Reading a minibinder interface through its mutants

Target, a DNA binding HTH domain-containing protein from a Bacteroidales bacterium: MKITLTNEQVNSLVETEVAKRVGDYQESYRRELEKLQAQLNEMQATVSALMGAEIKVVKKKKTTNEEFVAMFENGMTNAQIAKETGYNPSYISLKRKNLFKKD

Starting binder, a three-helix protein of 82 residues: SIEEMLQEMLDILEEKVDRIERRMKAGDVDSKSDKIRAMVDLIDIAQELFDLSEEVDESNHGLLRRILRILRSIFRLIRELL

In silico complex, binder last:
């Protein structure tokens, strides 16, 4: 991976590692993912505005873990859940494995 | 295994990004319409990566780092297309 960071950005990454040693309560990867998600939402809005509604990526509804569990308990197949939620079946299979690890 | 499923799905998504980048470098993404289609495809891939990141164990820093690397590549490509 090529990282295009300034010296200050490199120092920030070092400070994150030190915080792990002191308290280990910071999840720097999760914070960065949240920042990038916000940037993605902004980019999506920009692209949608450039070309109007026909170019919009179809928004899938965010499905909570509780909603997934309910669908699994109702006996829905991954294909049925994919049709309802817009997630691909591979992701649904992954979610099923994660939610029921002890099995 | 969960990790094997994640690695396979990441391989597929990373290859999709690499194909788009190769088209851009070859000069095959020239028109406004082609650029917007490429950006939409890249945004779709990024959303799948965010979905996958929710399934990665917090302690699996290698997979999280790989996801971040691919996401940064996607954003770089979108900025070049804009």

The site has three parts. A long target helix presents Y29, E32, L33, L36, L40, M43 and V47 to binder helices 2 and 3. The target loop that follows, including V57 and K60, runs past binder helix 2. A further helical patch, with target Y91, L94, K95 and N98, meets binder helix 1 and the end of helix 2.

Every structure here, and every verdict on binding, is computed rather than measured. Each mutant is built on the running best, initially the starting binder, and compared with it. Substitutions always refer to the binder.

Mutant 1. Binding-wise, the D51->A + L68->K variant is predicted to be about unchanged. On helix 2, A51 gives up the salt bridge to target K60 and the contact with Y87, but keeps its packing and backbone hydrogen bond with Y91. On helix 3, K68 trades packing on target Y29 and L33 for a salt bridge to E32. Neither substitution is kept.

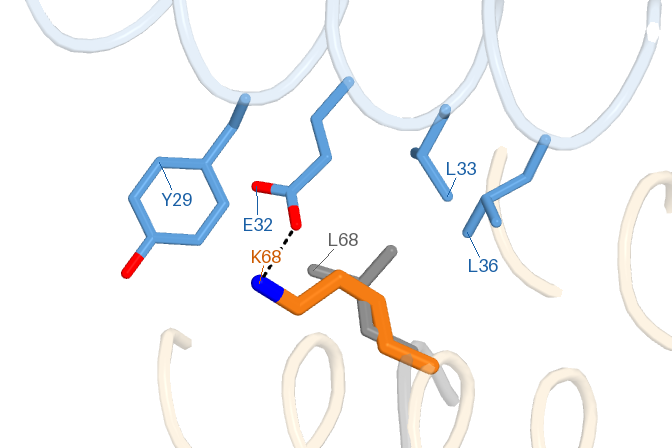
L68->K near target Y29, E32, L33 and L36, with the old side chain gray, the new one orange and target residues blue. These views use one predicted model apiece and draw its polar contacts as dashes; a bond that most other predictions lack is treated as absent in the text.

Mutant 2. V40->A + F50->T + D57->Q + R69->Y is expected to weaken binding, and is dropped. The F50 ring lies across target L33, L36, Q37 and L40, whereas T50 only hydrogen-bonds to Q37, a plausible source of the loss. A40 also loses target V57. Binder positions 57 and 69 have little or no contact either way.

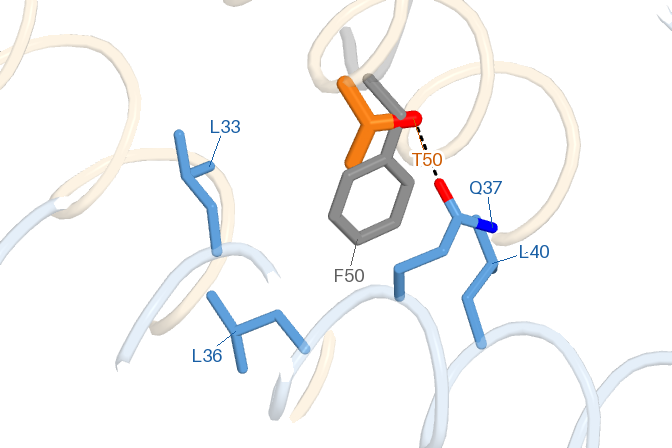
F50->T beside target L33, L36, Q37 and L40.

Mutant 3. In the D51->W + F75->Y variant, predicted recognition of the target is poorer. No reliable bound arrangement emerges, so the new contacts are unknown. Tryptophan might crowd target Y87 and Y91, or the tyrosine hydroxyl might sit badly against target L36, L40 and M43. The starting binder stays.

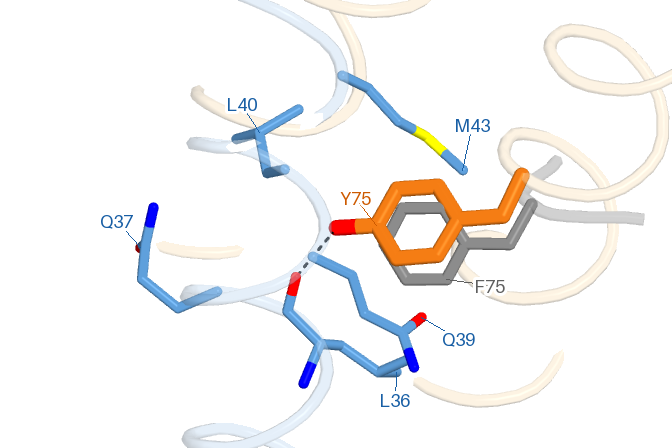
F75->Y among target L36, Q39, L40 and M43.

Mutant 4. H61->Y + L64->Q yields a binder predicted to grip the target more firmly, and it becomes the running best. Both original helix 3 residues rest on target Y29. Now Y61 packs against target Y25, while Q64 hydrogen-bonds to Y25 and still touches Y29. Engaging another tyrosine probably helps, though the credit belongs to the pair.

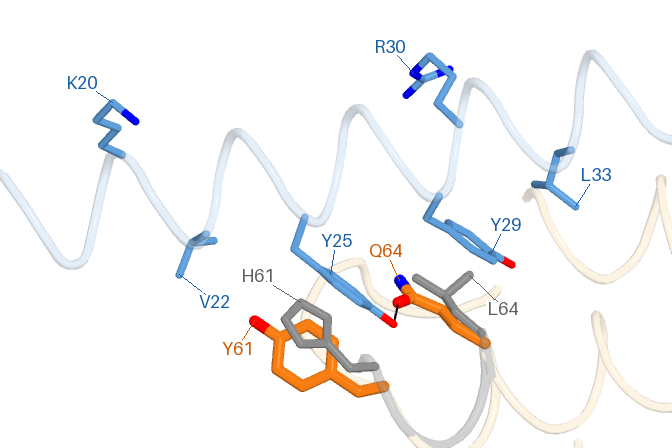
H61->Y + L64->Q near target Y25 and Y29.

Mutant 5. The binder is altered by D51->S + S53->T. Its predicted grip stays much as it was. Like alanine, S51 holds target Y91 while losing K60 and Y87, suggesting that the salt bridge is dispensable. The added methyl of T53, at the end of helix 2, settles against target L33. The running best is unchanged.

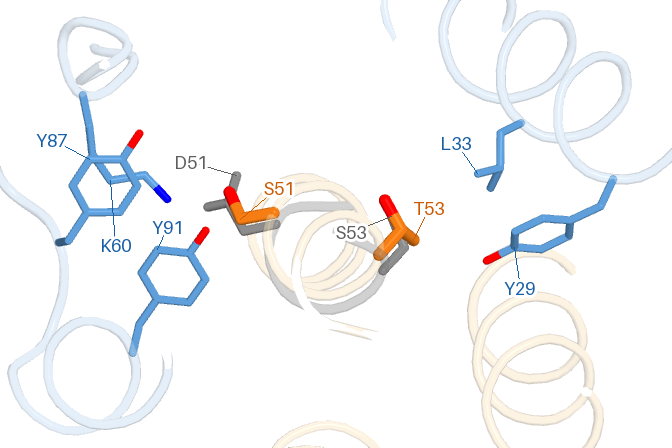
D51->S + S53->T with target L33, K60, Y87 and Y91.

Mutant 6. M5->N + Q64->L in the binder sharply weakens computed binding, and is discarded. The complex cannot be modelled with confidence. Previously M5, on helix 1, packed on target S93 and L94, a role a short polar amide may fill poorly. Leucine at 64 also cannot supply the hydrogen bond to target Y25.

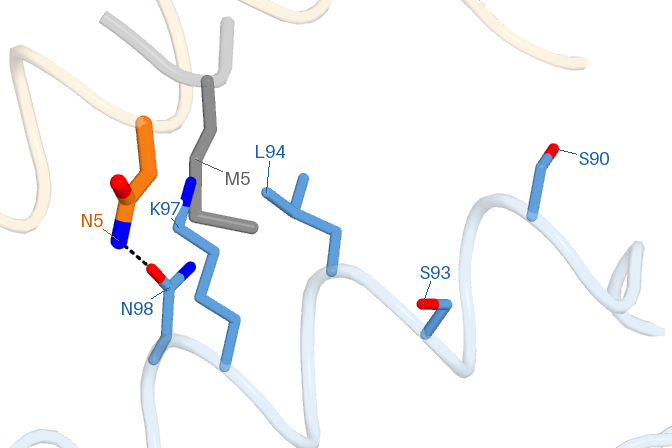
M5->N near target S93, L94 and K97.

Mutant 7. Binding-wise, the D51->N + F75->I variant is predicted to be level with the running best, which stays. N51 retains target Y87 and Y91 without the salt bridge. I75 keeps target L36 and M43 but loses L40, while binder E48 gains a hydrogen bond to target N88. An aromatic ring appears unnecessary at 75.

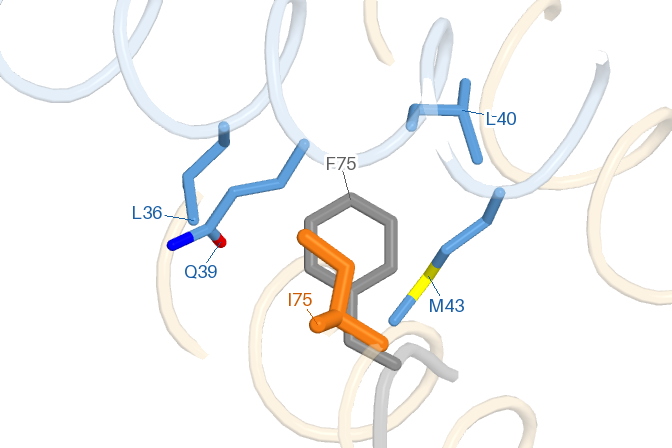
F75->I facing target L36, Q39, L40 and M43.

Mutant 8. Q47->N + S53->T + L68->Q + F75->L is expected to improve binding, and all four are carried forward. L75 keeps target L36, L40 and M43 and adds Q39, perhaps because leucine fits this surface better. T53 packs on target L33, Q68 preserves contact with Y29 and E32, and N47 remains peripheral. Binder E48 picks up target N88, and D51 switches from target K60 to K59. No single cause is isolated.

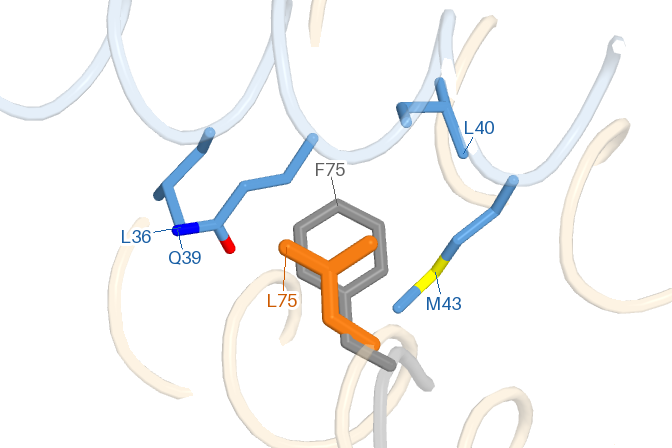
F75->L against target L36, Q39, L40 and M43.

Mutant 9. In the I2->L + E55->R + Q64->M + R72->F variant, predicted recognition is far poorer, with no dependable model of the complex. E55, ending helix 2, normally hydrogen-bonds to target Y91 and N98 and forms a salt bridge with K95, which arginine would probably repel. M64 and F72 also forfeit polar links to target Y25 and E32, and L2 alters a residue that lay against target K97 and N98. None is retained.

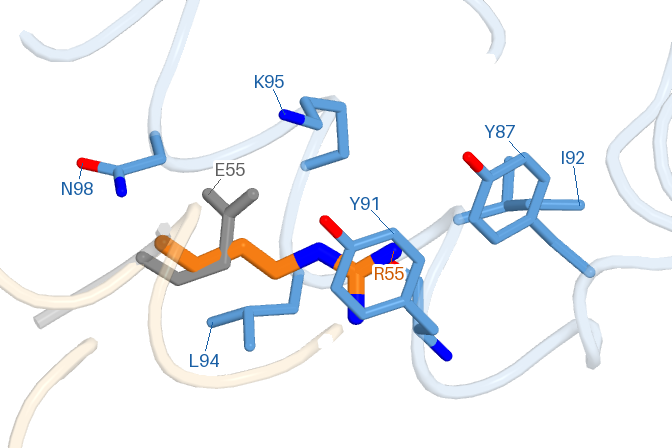
E55->R, laid onto the earlier design's pose, near target Y91, K95 and N98.

Mutant 10. V40->E + D44->A yields a binder predicted to grip about as firmly as the running best, and is not adopted. V40 only grazes the target, whereas E40 reaches its loop, packing on I55 and K56 and hydrogen-bonding to the K56 backbone. A44 just brushes target V57. Binder K32 and M39 gain target M51, but I43 loses target V47 and D51 loses K59, so the changes may cancel.

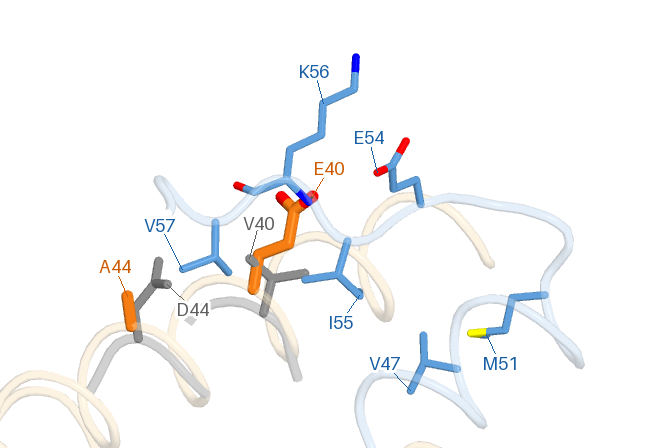
V40->E + D44->A beside target I55, K56 and V57.

Mutant 11. The binder is altered by M5->A + I36->Q + L75->D + R79->L. Its predicted grip is roughly preserved. A5 and D75 shed most of their predecessors' packing, while Q36 and L79 still touch target M51 and M43, respectively. Elsewhere, binder I43 gains target V57 and Q68 hydrogen-bonds to target E32. The contacts do not readily explain why a charge at 75 is tolerated. The running best stands.

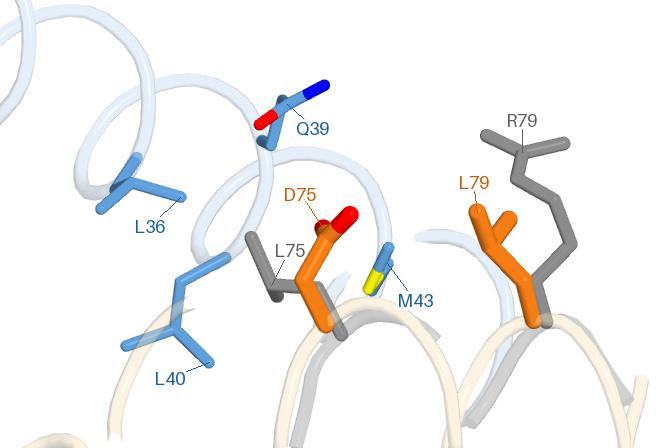
L75->D + R79->L near target L36, Q39, L40 and M43.

Mutant 12. M9->Q + V40->E in the binder leaves computed binding essentially as is, and is set aside. On helix 1, Q9 stays against target S90 and exchanges packing on Y91 for a hydrogen bond to the S90 backbone, apparently a fair trade. E40 touches target I55, and binder K32 and M39 again reach target M51.

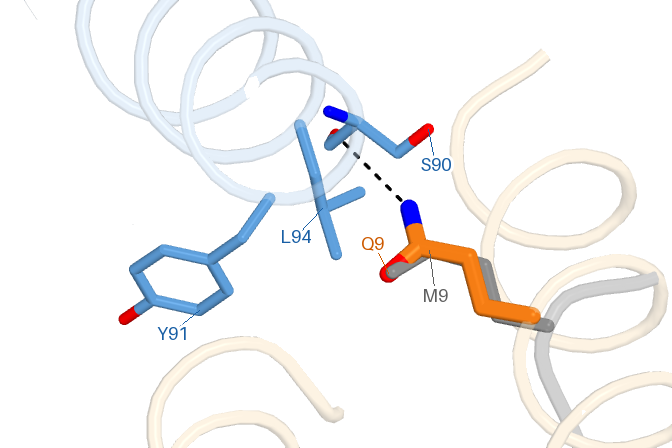
M9->Q beside target S90, Y91 and L94.

Mutant 13. Binding-wise, the M9->G + I43->N + D51->K + E55->D variant is predicted to be severely impaired, and is dropped. G9, K51 and D55 all lose steady contact, abandoning target Y91. Aspartate keeps the charge of E55 but may be too short, while K51 brings positive charge toward target K59 and K60. N43 hydrogen-bonds to target Q44 but loses V47. The blame cannot be divided among them.

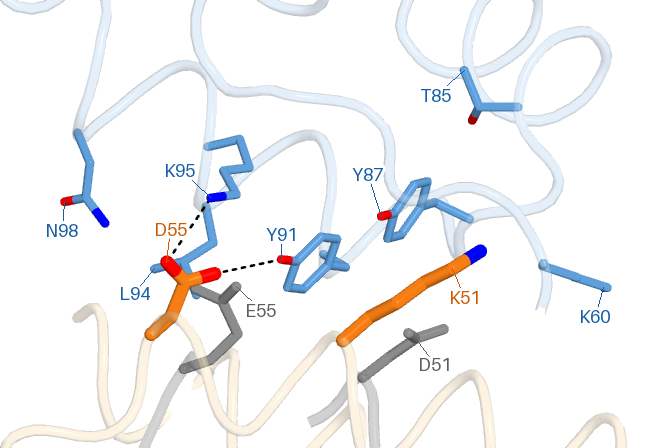
E55->D + D51->K near target K60, Y91, K95 and N98.

Mutant 14. E48->Q + Q68->Y is expected to leave binding about the same. Q48 loses the hydrogen bond to target N88. Y68 leaves target Y29, packs on E32 and L36 and hydrogen-bonds to E32, while the salt bridge from binder R72 to that glutamate disappears. This looks like an even exchange, and neither substitution is kept.

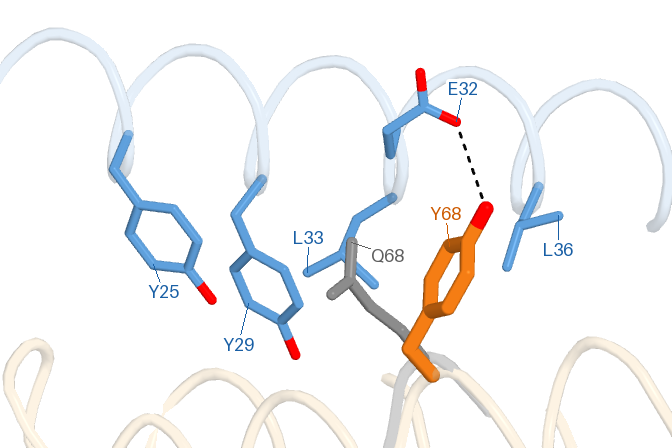
Q68->Y among target Y29, E32 and L36.

Mutant 15. In the M39->I + V40->E variant, predicted recognition is better, making this the running best. On helix 2, I39 packs on target M51 as well as V47. E40 contacts target I55 and K56, including the K56 backbone, and binder K32 and I43 gain target M51 and V57, respectively. V40->E brought no net gain in mutants 10 and 12, so I39, alone or with E40, probably makes the difference. The contacts are too similar to show why.

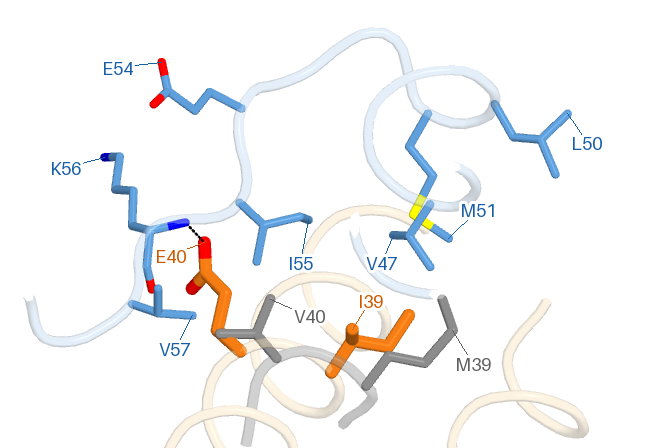
V40->E + M39->I with target V47, M51, I55 and K56.

Mutant 16. F50->T + D51->V yields a binder predicted to grip far less firmly, and is discarded. As in mutant 2, T50 replaces broad packing on the target helix with a hydrogen bond to Q37. V51 still touches target Y87 and Y91 but loses the salt bridge and the backbone hydrogen bond. Binder D44 also releases target V57 and V58. The repeated setback points toward F50, though V51 may contribute.

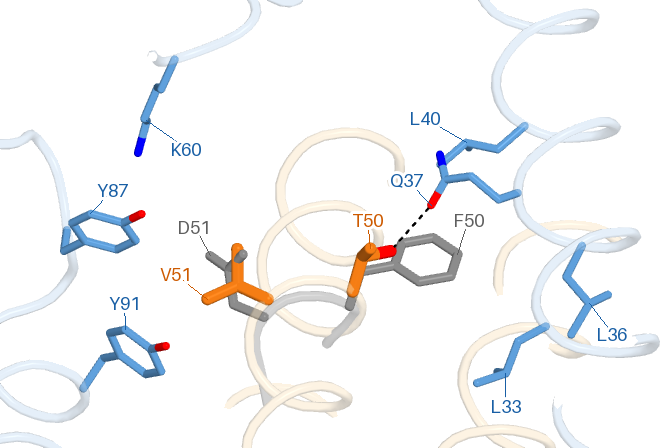
D51->V + F50->T near target L36, Q37, L40, Y87 and Y91.

Mutant 17. The binder is altered by E55->R + E58->R. Its predicted grip is greatly loosened, and no trustworthy bound structure results. E58, in the loop after helix 2, had only packed on target Q26, whereas E55 tied together target Y91, L94, K95 and N98. Charge reversal beside K95 is the likelier cause, echoing mutant 9. Both glutamates stay.

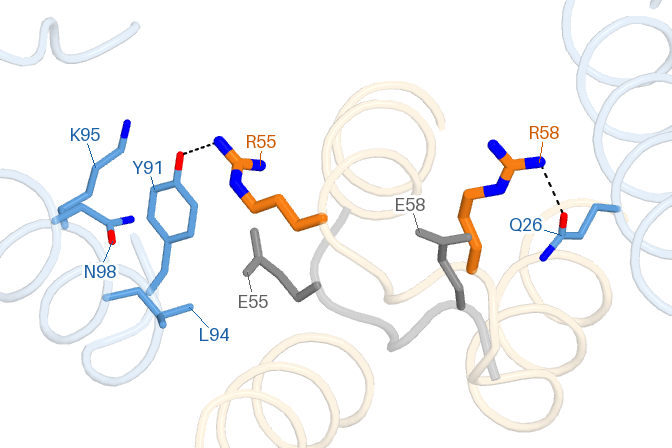
E55->R + E58->R near target Q26, Y91, K95 and N98.

Mutant 18. E40->N + L75->Q in the binder greatly weakens computed binding, and is not kept. N40 preserves the bond to the target K56 backbone but loses I55. Q75 hydrogen-bonds to target Q39 but leaves L36 and L40, and binder I43 and D44 slip off target V57. Since D75 was tolerated in mutant 11, polarity at 75 is not a sufficient explanation, and the shift along the target loop may matter.

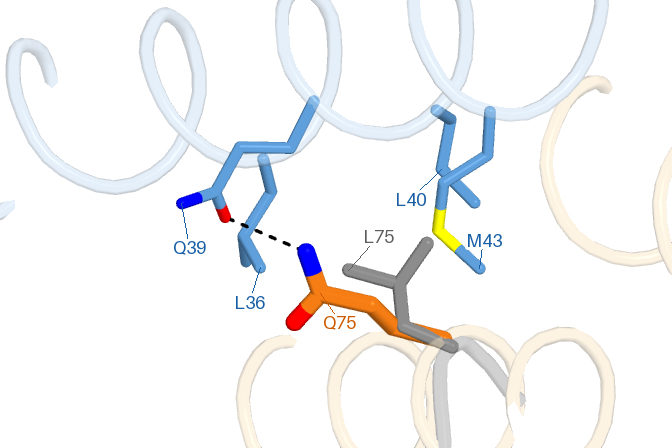
L75->Q facing target L36, Q39, L40 and M43.

Mutant 19. Binding-wise, the M5->N + I43->V variant is predicted to be much worse, and is dropped. V43 keeps target Q44 and V57, but N5 no longer packs on target S93 and L94, and binder L52 loses target Y91. With mutant 6, this casts suspicion on N5. Alanine was tolerated here, so asparagine's polarity or poor helix-forming tendency seems a better explanation than lost bulk.

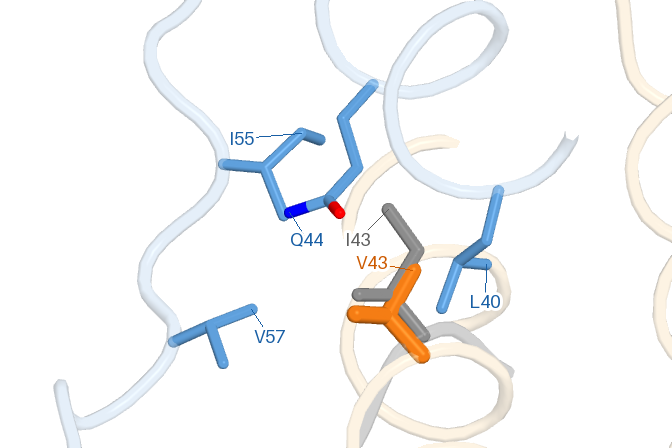
I43->V near target L40, Q44, I55 and V57.

The overall best is mutant 15, predicted to bind far better than the starting binder, with a confidently modelled interface. It carries M39->I + V40->E + Q47->N + S53->T + H61->Y + L64->Q + L68->Q + F75->L.

Final binder: SIEEMLQEMLDILEEKVDRIERRMKAGDVDSKSDKIRAIEDLIDIANELFDLTEEVDESNYGLQRRIQRILRSILRLIRELL

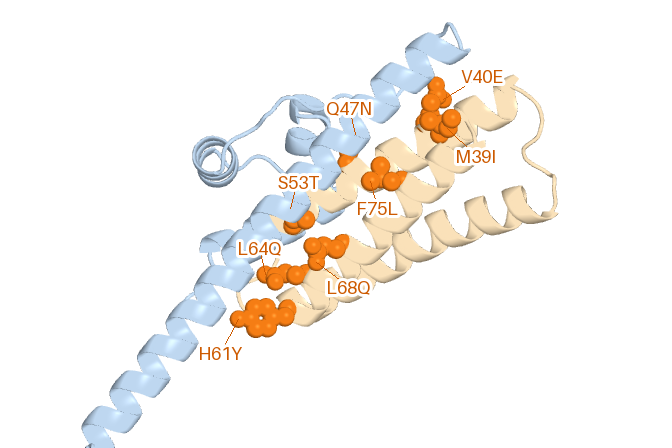
The final complex, with the target pale blue, the binder pale orange and side chains that differ from the start as orange spheres.

What does this target want? Substitutions always came in groups, so these preferences are inferences. Along the long target helix, the predictions favor a large hydrophobe at binder position 50, with F50 covering target L36, Q37 and L40. Leucine at 75 belongs to the best combination, although that position accepts some variety. Toward one end of this target helix, they favor binder Y61 with a hydrogen-bonding Q64 against target Y25 and Y29. At the other, they favor binder I39 against target V47 and M51, together with E40 reaching the loop backbone.

At the target's Y91 patch, the predictions favor glutamate at binder 55, with the length and charge to join Y91, K95 and N98. Binder 51 suits a small side chain (D, N, S or A) that preserves the backbone hydrogen bond to Y91, and its salt bridge appears optional. Binder 68 is permissive.

The substitutions to avoid, judging by the company they keep in weaker predicted binders, are arginine or aspartate at 55, threonine at 50, asparagine at 5, tryptophan, lysine or valine at 51, and a return to a hydrophobe at 64 once Y61 is present.